# Reshaping a nanobody against an IS110 family transposase

The starting design is a 119-residue nanobody set against a largely helical patch of an IS110 family transposase from Paenibacillus. All structures and binding effects described here are computed, not measured.

Target sequence: MEPVVGVDVAKGSSVIQAFQKRNEPVGKAIVIEHVASGFEQFTEVLGALQAETGVAPVVVLEATGHYHRALVSCLNRSGYTYYIVNPLPSNRAKGTQFTQS

Starting nanobody, numbered sequentially rather than by an antibody scheme: QVQLVESGGGLVQAGGSLRLSCTASGRTLSILAMAWFRQAPGKEREFLATVNWNSGSTYYMDSVKGRFTISRDKGKNTVYLQMDSLKPEDTAVYYCTAVLRFGRVTQYWGQGTQVTVSS

The two are predicted to dock like this:
């Protein structure tokens, strides 16, 4: 089973959580800034998880609007698979749709 | 292209020690992490230890924690696995792996080195 990195995208920063399995978090959540050093840190998290598991992680981005574009550019350059989950306003069920570049 | 070359395997008596080394060929531009795995006959390849390249942070499987130590030398693009208090059940082929970024991120594997621990 592929490792997963969940990303809650906000304006200027994102919260990252790695999962060995869908419901098994690995390590603490990390906040990255949407600047070059933050994207380097993000890539390092993905690379470390890949080294540990031997499998390239899949990234799941939860974003509103367009704040995720820089992260997507980073993921495309690095070659990682990602899906964008469009959260709904309110307490409706999440994860029902995915978008891939 | 990138090659990983392992060394340091061999035959050792139970209770003994070995140190494995793995060097990435050339000066690879951006190592993100390196790790050690092993595979005993008839078993699946299992993770042992990893080191984050820039921070030096390490993580170990419980079965080897306290007996095995992963370390790296960034200047030599080399990762080590110090194996102490070896047991016959540690007998396996040991594989080095590295995750590197050169534009895209790619994972490379060594060919493996045999470790045999006799009773």
């Amino acid at each position: 089973m592929e490792p997963v990195v969940g990303v809650d995208v906000a304006k200027g920063s994102s919260v990252i959580q790695a999962f060995q399995k869908r419901n098994e978090p690995v390590g603490k959540a990390i906040v990255i800034e949407h600047v070059a050093s933050g994207f380097e840190q993000f890539t390092e998290v993905l690379g470390a998880l890949q080294a540990e598991t031997g499998v390239a992680p899949v990234v799941v981005l939860e974003a509103t609007g367009h704040y995720h574009r820089a992260l997507v550019s980073c993921l495309n350059r690095s070659g990682y698979t990602y899906y964008i989950v469009n959260p709904l306003p309110s307490n409706r069920a999440k994860g029902t749709q995915f978008t891939q570049s | 292209q990138v090659q990983l070359v392992e060394s340091g395997g061999g035959l050792v008596q139970a209770g003994g020690s070995l140190r494995l080394s793995c060097t990435a060929s050339g000066r690879t531009l951006s190592i993100l992490a390196m790790a050690w795995f092993r595979q005993a006959p008839g078993k699946e390849r299992e993770f042992l230890a990893t080191v984050n390249w820039n921070s030096g942070s390490t993580y170990y499987m419980d079965s080897v924690k306290g007996r095995f130590t992963i370390s790296r030398d960034k200047g030599k693009n080399t990762v080590y696995l110090q194996m102490d208090s070896l047991k016959p059940e540690d007998t396996a082929v040991y594989y080095c792996t590295a995750v590197l970024r050169f534009g895209r991120v790619t994972q490379y594997w060594g060919q493996g080195t045999q470790v045999t621990v006799s009773s």

All three binding loops meet the target helix running through Thr43 to Glu52. In CDR1, Leu32 rests on the target's Thr43, Glu44 and Gly47, while Ala33 and Ala35 meet its Ala48 and Ala51. In CDR2, Asn54 hydrogen-bonds to target Glu44, and Tyr59 joins framework Phe47 against target Glu52. CDR3 covers the area around target Gln50 with Val99 and Gln107, and pairs its backbone with that of the target's Arg77 and Ser78.

Each variant is made from the best design so far and compared with it. Replacements carry forward only when they improve the prediction.

## The CDR3 loop

The first variant combines Arg101 to Lys with Arg104 to Phe, and is predicted to impair binding. The arginines originally touch target Thr43 and bond to the Arg77 backbone, respectively. Now the nanobody sits differently: Lys101 forms salt bridges with the target's Asp8 and Glu62, and Phe104 lies against its Val15, Gln17 and Ala29. Plausible new contacts need not add up to a better interface.

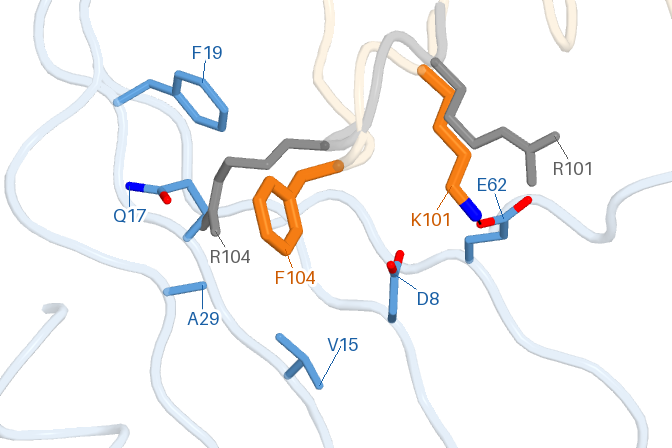
Arg101 to Lys and Arg104 to Phe, with the old binder laid onto the new pose, old side chains in gray, new ones in orange, and target residues including Asp8, Val15 and Glu62 in blue. Each close-up shows one of several predicted models, with close polar atoms joined by dashes; the text follows the consensus of the predictions, so the two can differ.

With Val99 to Ala and Arg104 to Ile, the nanobody is less likely to bind, by the model. It again changes position, with Ile104 on a largely hydrophobic target patch including Val7, Val15 and Phe19. Trimming Val99 may loosen its fit over the target's Gly47, Gln50 and Ala51, though either replacement could be responsible.

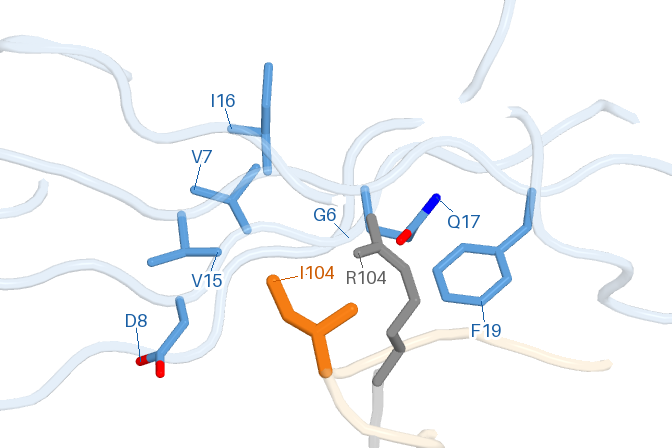
Arg104 to Ile beside target Val7, Val15 and Phe19, with the old binder laid onto the new pose.

## CDR2 and the middle of CDR3

Asn52 to Thr in CDR2, together with Gly103 to Leu in CDR3, is predicted to stabilize the complex. Asn52 only grazes target Ala48, whereas the branched threonine settles against Glu44. Leu103 finds no lasting partner. Elsewhere, binder Phe37 reaches the target's Ala51 and Glu52, and binder Asn54 bonds to its Glu40, while Ala35's contact and the CDR3 backbone pairing disappear. The benefit may come from this wider resettling, and both replacements carry forward.

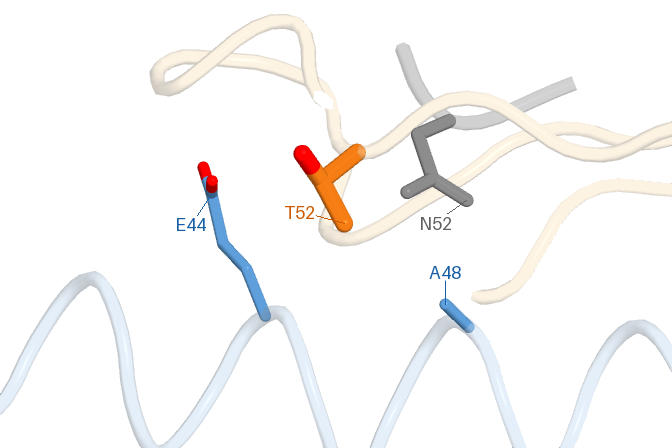
Asn52 to Thr next to target Glu44 and Ala48.

On its own, Arg104 to Phe is expected to reduce affinity. Neither residue holds the target steadily in this design, and binder Tyr59 even gains contact with target Val26, so the contacts leave the decline unexplained.

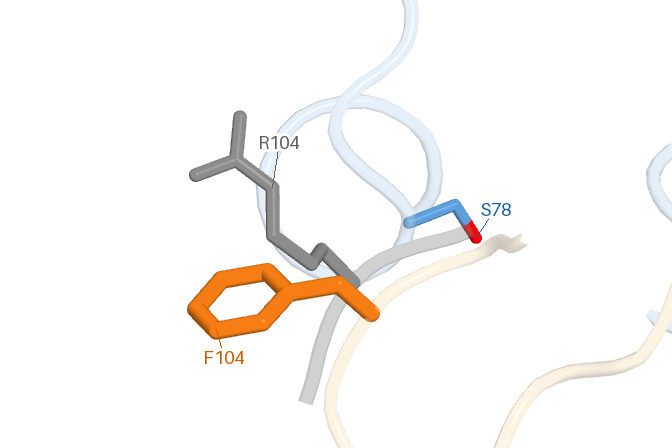
Arg104 to Phe near target Ser78.

Changing Ser55 to Ile in CDR2 leaves predicted binding about the same. The hydroxyl's hydrogen bond to target Glu44 goes, but the backbone bond survives and isoleucine leans on target Gln41, perhaps an even trade. Serine stays.

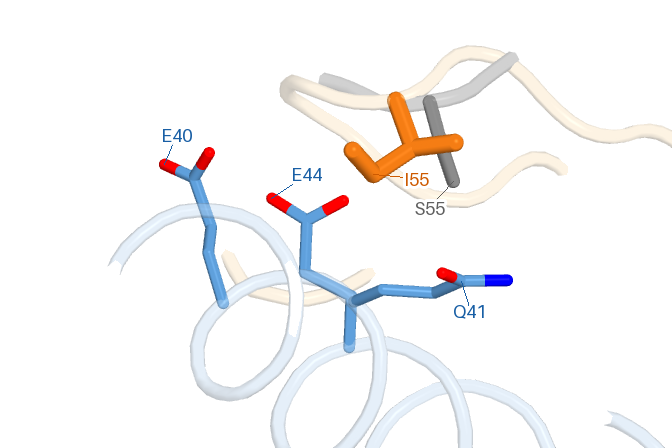
Ser55 to Ile with target Glu40, Gln41 and Glu44.

## Along the target helix

Pairing Leu32 to Asn with Val99 to Gln is predicted to destabilize the complex severely. The original hydrophobic side chains both cover target Gly47, where the lack of a side chain lets them approach the helix closely. Polar amides probably suit that surface poorly, but the variant cannot be placed reliably enough to tell.

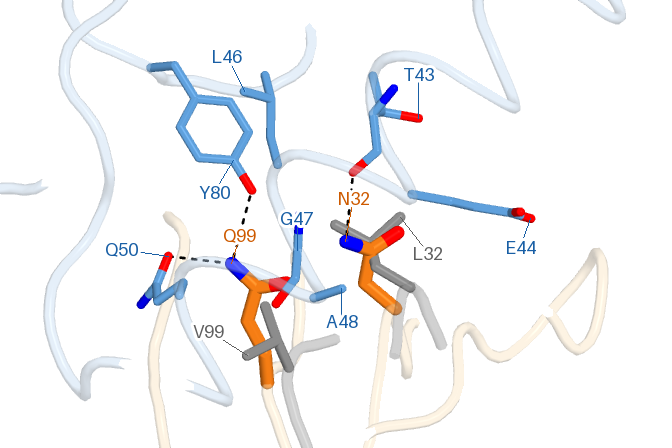
Leu32 to Asn and Val99 to Gln around target Thr43, Gly47 and Gln50.

Ala33 to Thr in CDR1 plus Thr50 to Lys in CDR2 makes binding far less likely, by the model. Beforehand, Ala33 sits against target Ala48, and Thr50 skims Ala48 and Ala51. Afterward, no convincing bound arrangement emerges. Crowding by one or both larger side chains is a possible cause.

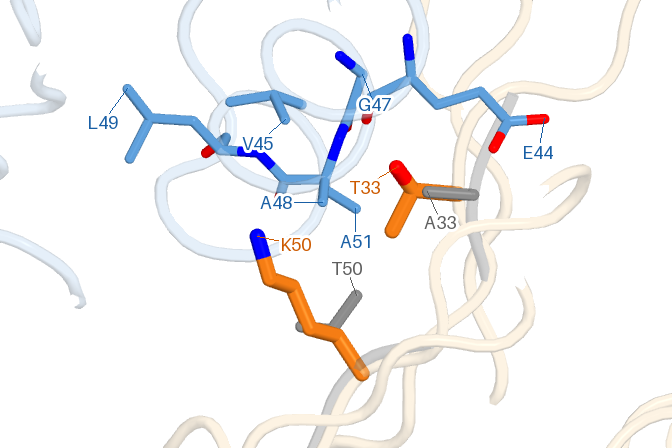
Ala33 to Thr and Thr50 to Lys near target Ala48 and Ala51, overlaid on the earlier pose.

In CDR3, Gln107 to Leu is expected to reduce affinity sharply. In the best design so far, the glutamine hydrogen-bonds to the backbone of target Ala51. Leucine's side chain cannot do this, and the nanobody's position becomes uncertain, suggesting that the amide anchors this end of the helix.

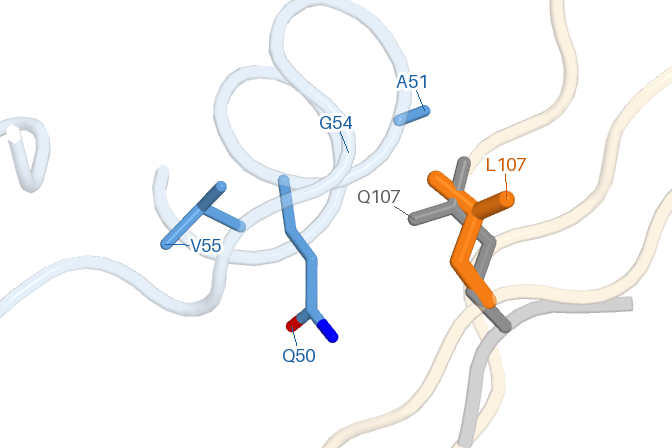
Gln107 to Leu by target Gln50, Ala51 and Gly54, overlaid on the earlier pose.

Leu32 to Asn, this time with Trp53 to Asn in CDR2, is predicted to impair binding greatly. Asn32 touches target Thr43 and bonds to its backbone, but gives up leucine's contact with Glu44 and Gly47. Binder position 53 only brushes Glu44 either way. The Gln107 bond is also lost, and the new hydrogen bond seems poor compensation.

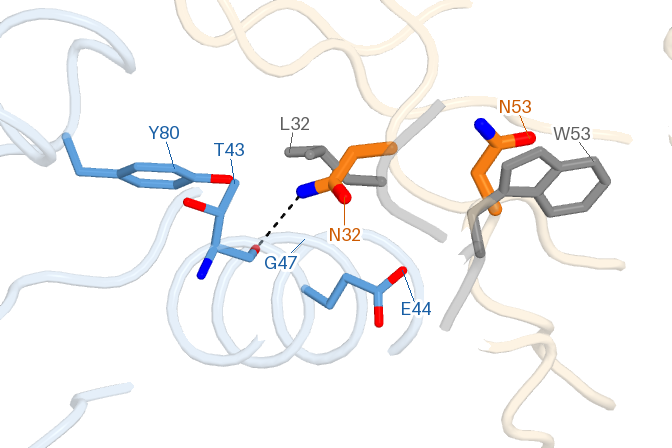
Leu32 to Asn and Trp53 to Asn with target Thr43, Glu44 and Gly47.

A variant carrying Thr50 to Glu and Arg104 to Tyr is much less likely to bind, by the model. Thr50 lightly touches the helix and Arg104 has no stable partner, while their replacements yield no dependable structure. A negative charge near target Glu52 may be repelled, although the tyrosine could also contribute.

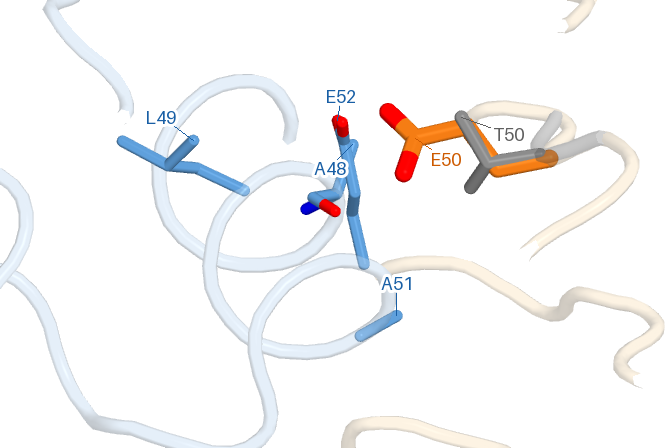
Thr50 to Glu facing target Ala48, Ala51 and Glu52, overlaid on the earlier pose.

Asn54 to Ser in CDR2 has little effect on expected affinity. The smaller serine loses some packing but preserves the hydrogen bonds to target Glu40 and Glu44, which may be what matters here. Asparagine is retained.

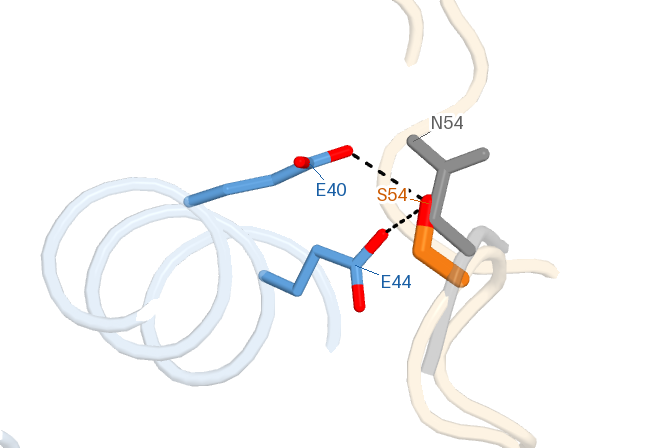
Asn54 to Ser beside target Glu40 and Glu44.

## The flanks of CDR3, and CDR1

Thr106 to Asn in CDR3 is predicted to improve binding, and joins the best design so far. Neither side chain makes a persistent target contact. Binder Tyr59 gains contact with target Val26, but that also happens with the unfavorable Arg104 to Phe, so the reason remains unclear.

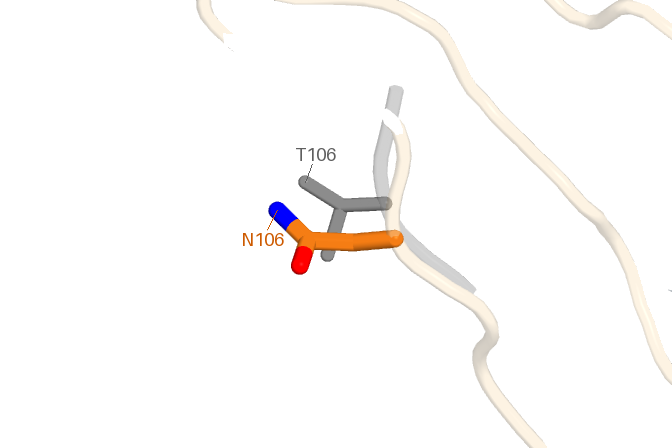
Thr106 to Asn, with no target residue close enough to draw.

At the base of CDR3, Thr97 to Ile is predicted to destabilize the complex strongly. Isoleucine presses on target Ala51, which threonine hardly reaches, and binder Gln107 loses its bond to that residue's backbone. The added bulk may displace a more valuable interaction.

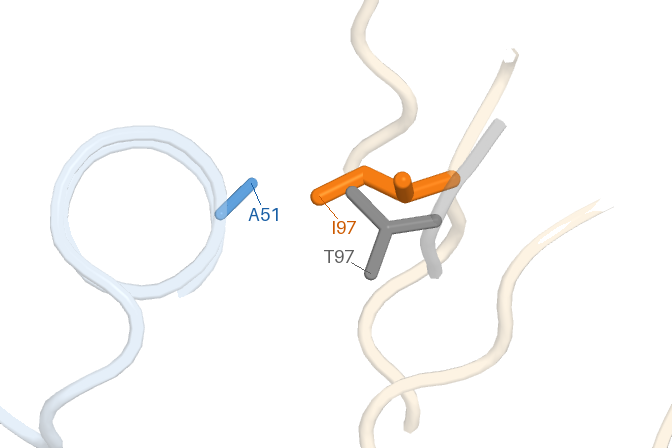
Thr97 to Ile against target Ala51.

Together, Ile31 to Arg and Leu32 to Gln in CDR1 are expected to reduce affinity drastically. Ile31 has only a glancing contact with target Glu44, while Leu32 lies across the helix, and the variant has no trustworthy placement. Every variant that makes position 32 polar fares badly, though none changes it alone.

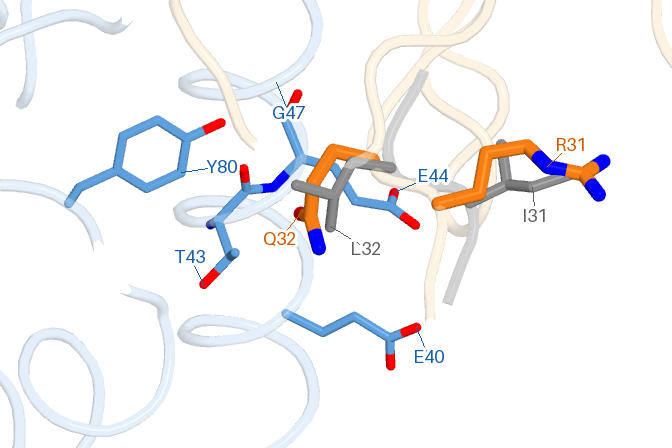
Ile31 to Arg and Leu32 to Gln near target Thr43, Glu44 and Gly47, overlaid on the earlier pose.

## CDR2 opposite target Glu52

Tyr59 to Leu is predicted to impair binding. The aromatic ring spans the target's Val26 and Glu52, whereas leucine scarcely meets either, apparently for lack of reach.

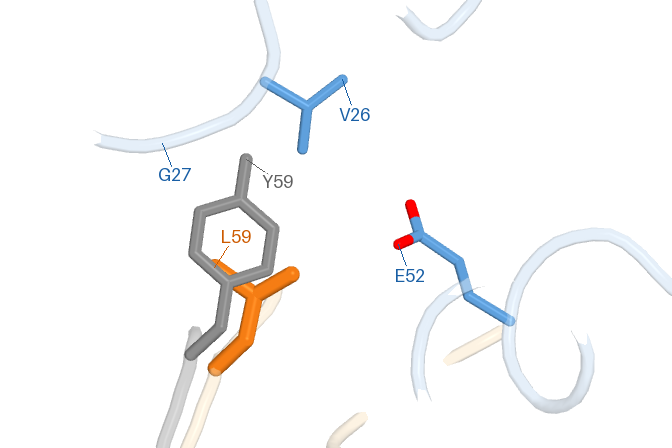
Tyr59 to Leu with target Val26, Gly27 and Glu52.

Combining Thr50 to Arg with Tyr59 to Met is expected to enhance affinity, and both are kept. Where threonine only skims the helix, arginine lies along target Ala48 and forms a salt bridge with Glu52. Methionine, longer and more flexible than leucine, maintains tyrosine's contacts. Binder Val105 regains its backbone bond with target Ser78, while binder Ala33 and Phe37 lose contacts with the helix. The salt bridge is an attractive explanation, but the two replacements are not tested separately.

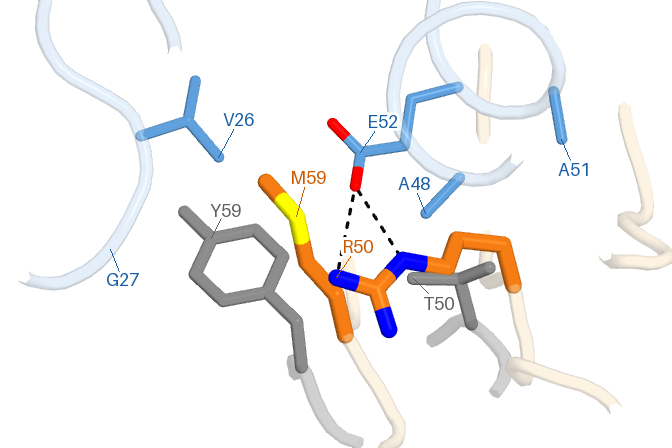
Thr50 to Arg and Tyr59 to Met beside target Val26, Ala48 and Glu52.

Taking the new Arg50 to Tyr makes the nanobody less likely to bind, by the model. Tyrosine still touches target Ala48 but loses both the packing and the salt bridge with Glu52. New hydrogen bonds from binder Trp53 and Asn54 do not appear to make up for it, which supports a role for the charge pair.

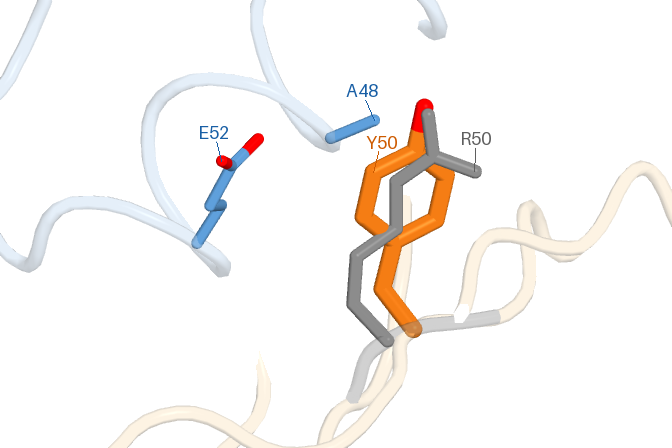
Arg50 to Tyr with target Ala48 and Glu52.

## The whole interface

The best design overall carries Thr50 to Arg, Asn52 to Thr, Tyr59 to Met, Gly103 to Leu and Thr106 to Asn. It is predicted to bind far better than the starting nanobody, with a confidently modelled interface.

Final sequence: QVQLVESGGGLVQAGGSLRLSCTASGRTLSILAMAWFRQAPGKEREFLARVTWNSGSTMYMDSVKGRFTISRDKGKNTVYLQMDSLKPEDTAVYYCTAVLRFLRVNQYWGQGTQVTVSS

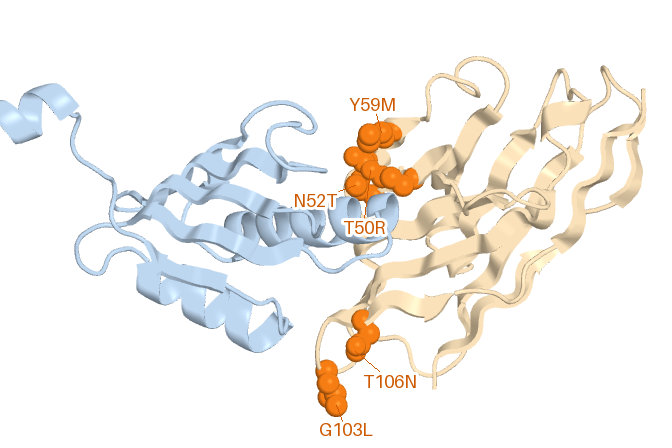
The final complex, with the target in pale blue, the binder in pale orange, and side chains that differ from the start as orange spheres.

The predictions favor a binder that covers the small residues of the target helix with nonpolar side chains: Leu32 and Val99 over the target's Gly47, and Ala35 against its Ala51. The flanking target glutamates call for polar partners. Thr52 and the small hydrogen-bonding residues at binder positions 54 and 55 meet Glu44, with some latitude at the latter two. Glu52 is served by a long, positive Arg50, alongside Phe47 and a side chain at 59 with the reach of methionine or tyrosine.

In CDR3, the favored design bonds Val105's backbone to target Ser78 and offers Gln107's amide to the target backbone, at Gln50 in the final model. It also retains Leu103 and Asn106, whose roles are unexplained. The predictions argue against leucine at 59 or 107, isoleucine at 97 and phenylalanine at 104. More tentatively, because the evidence comes from paired replacements, they discourage polar residues at 32 and 99, extra bulk at 33 and a negative charge at 50.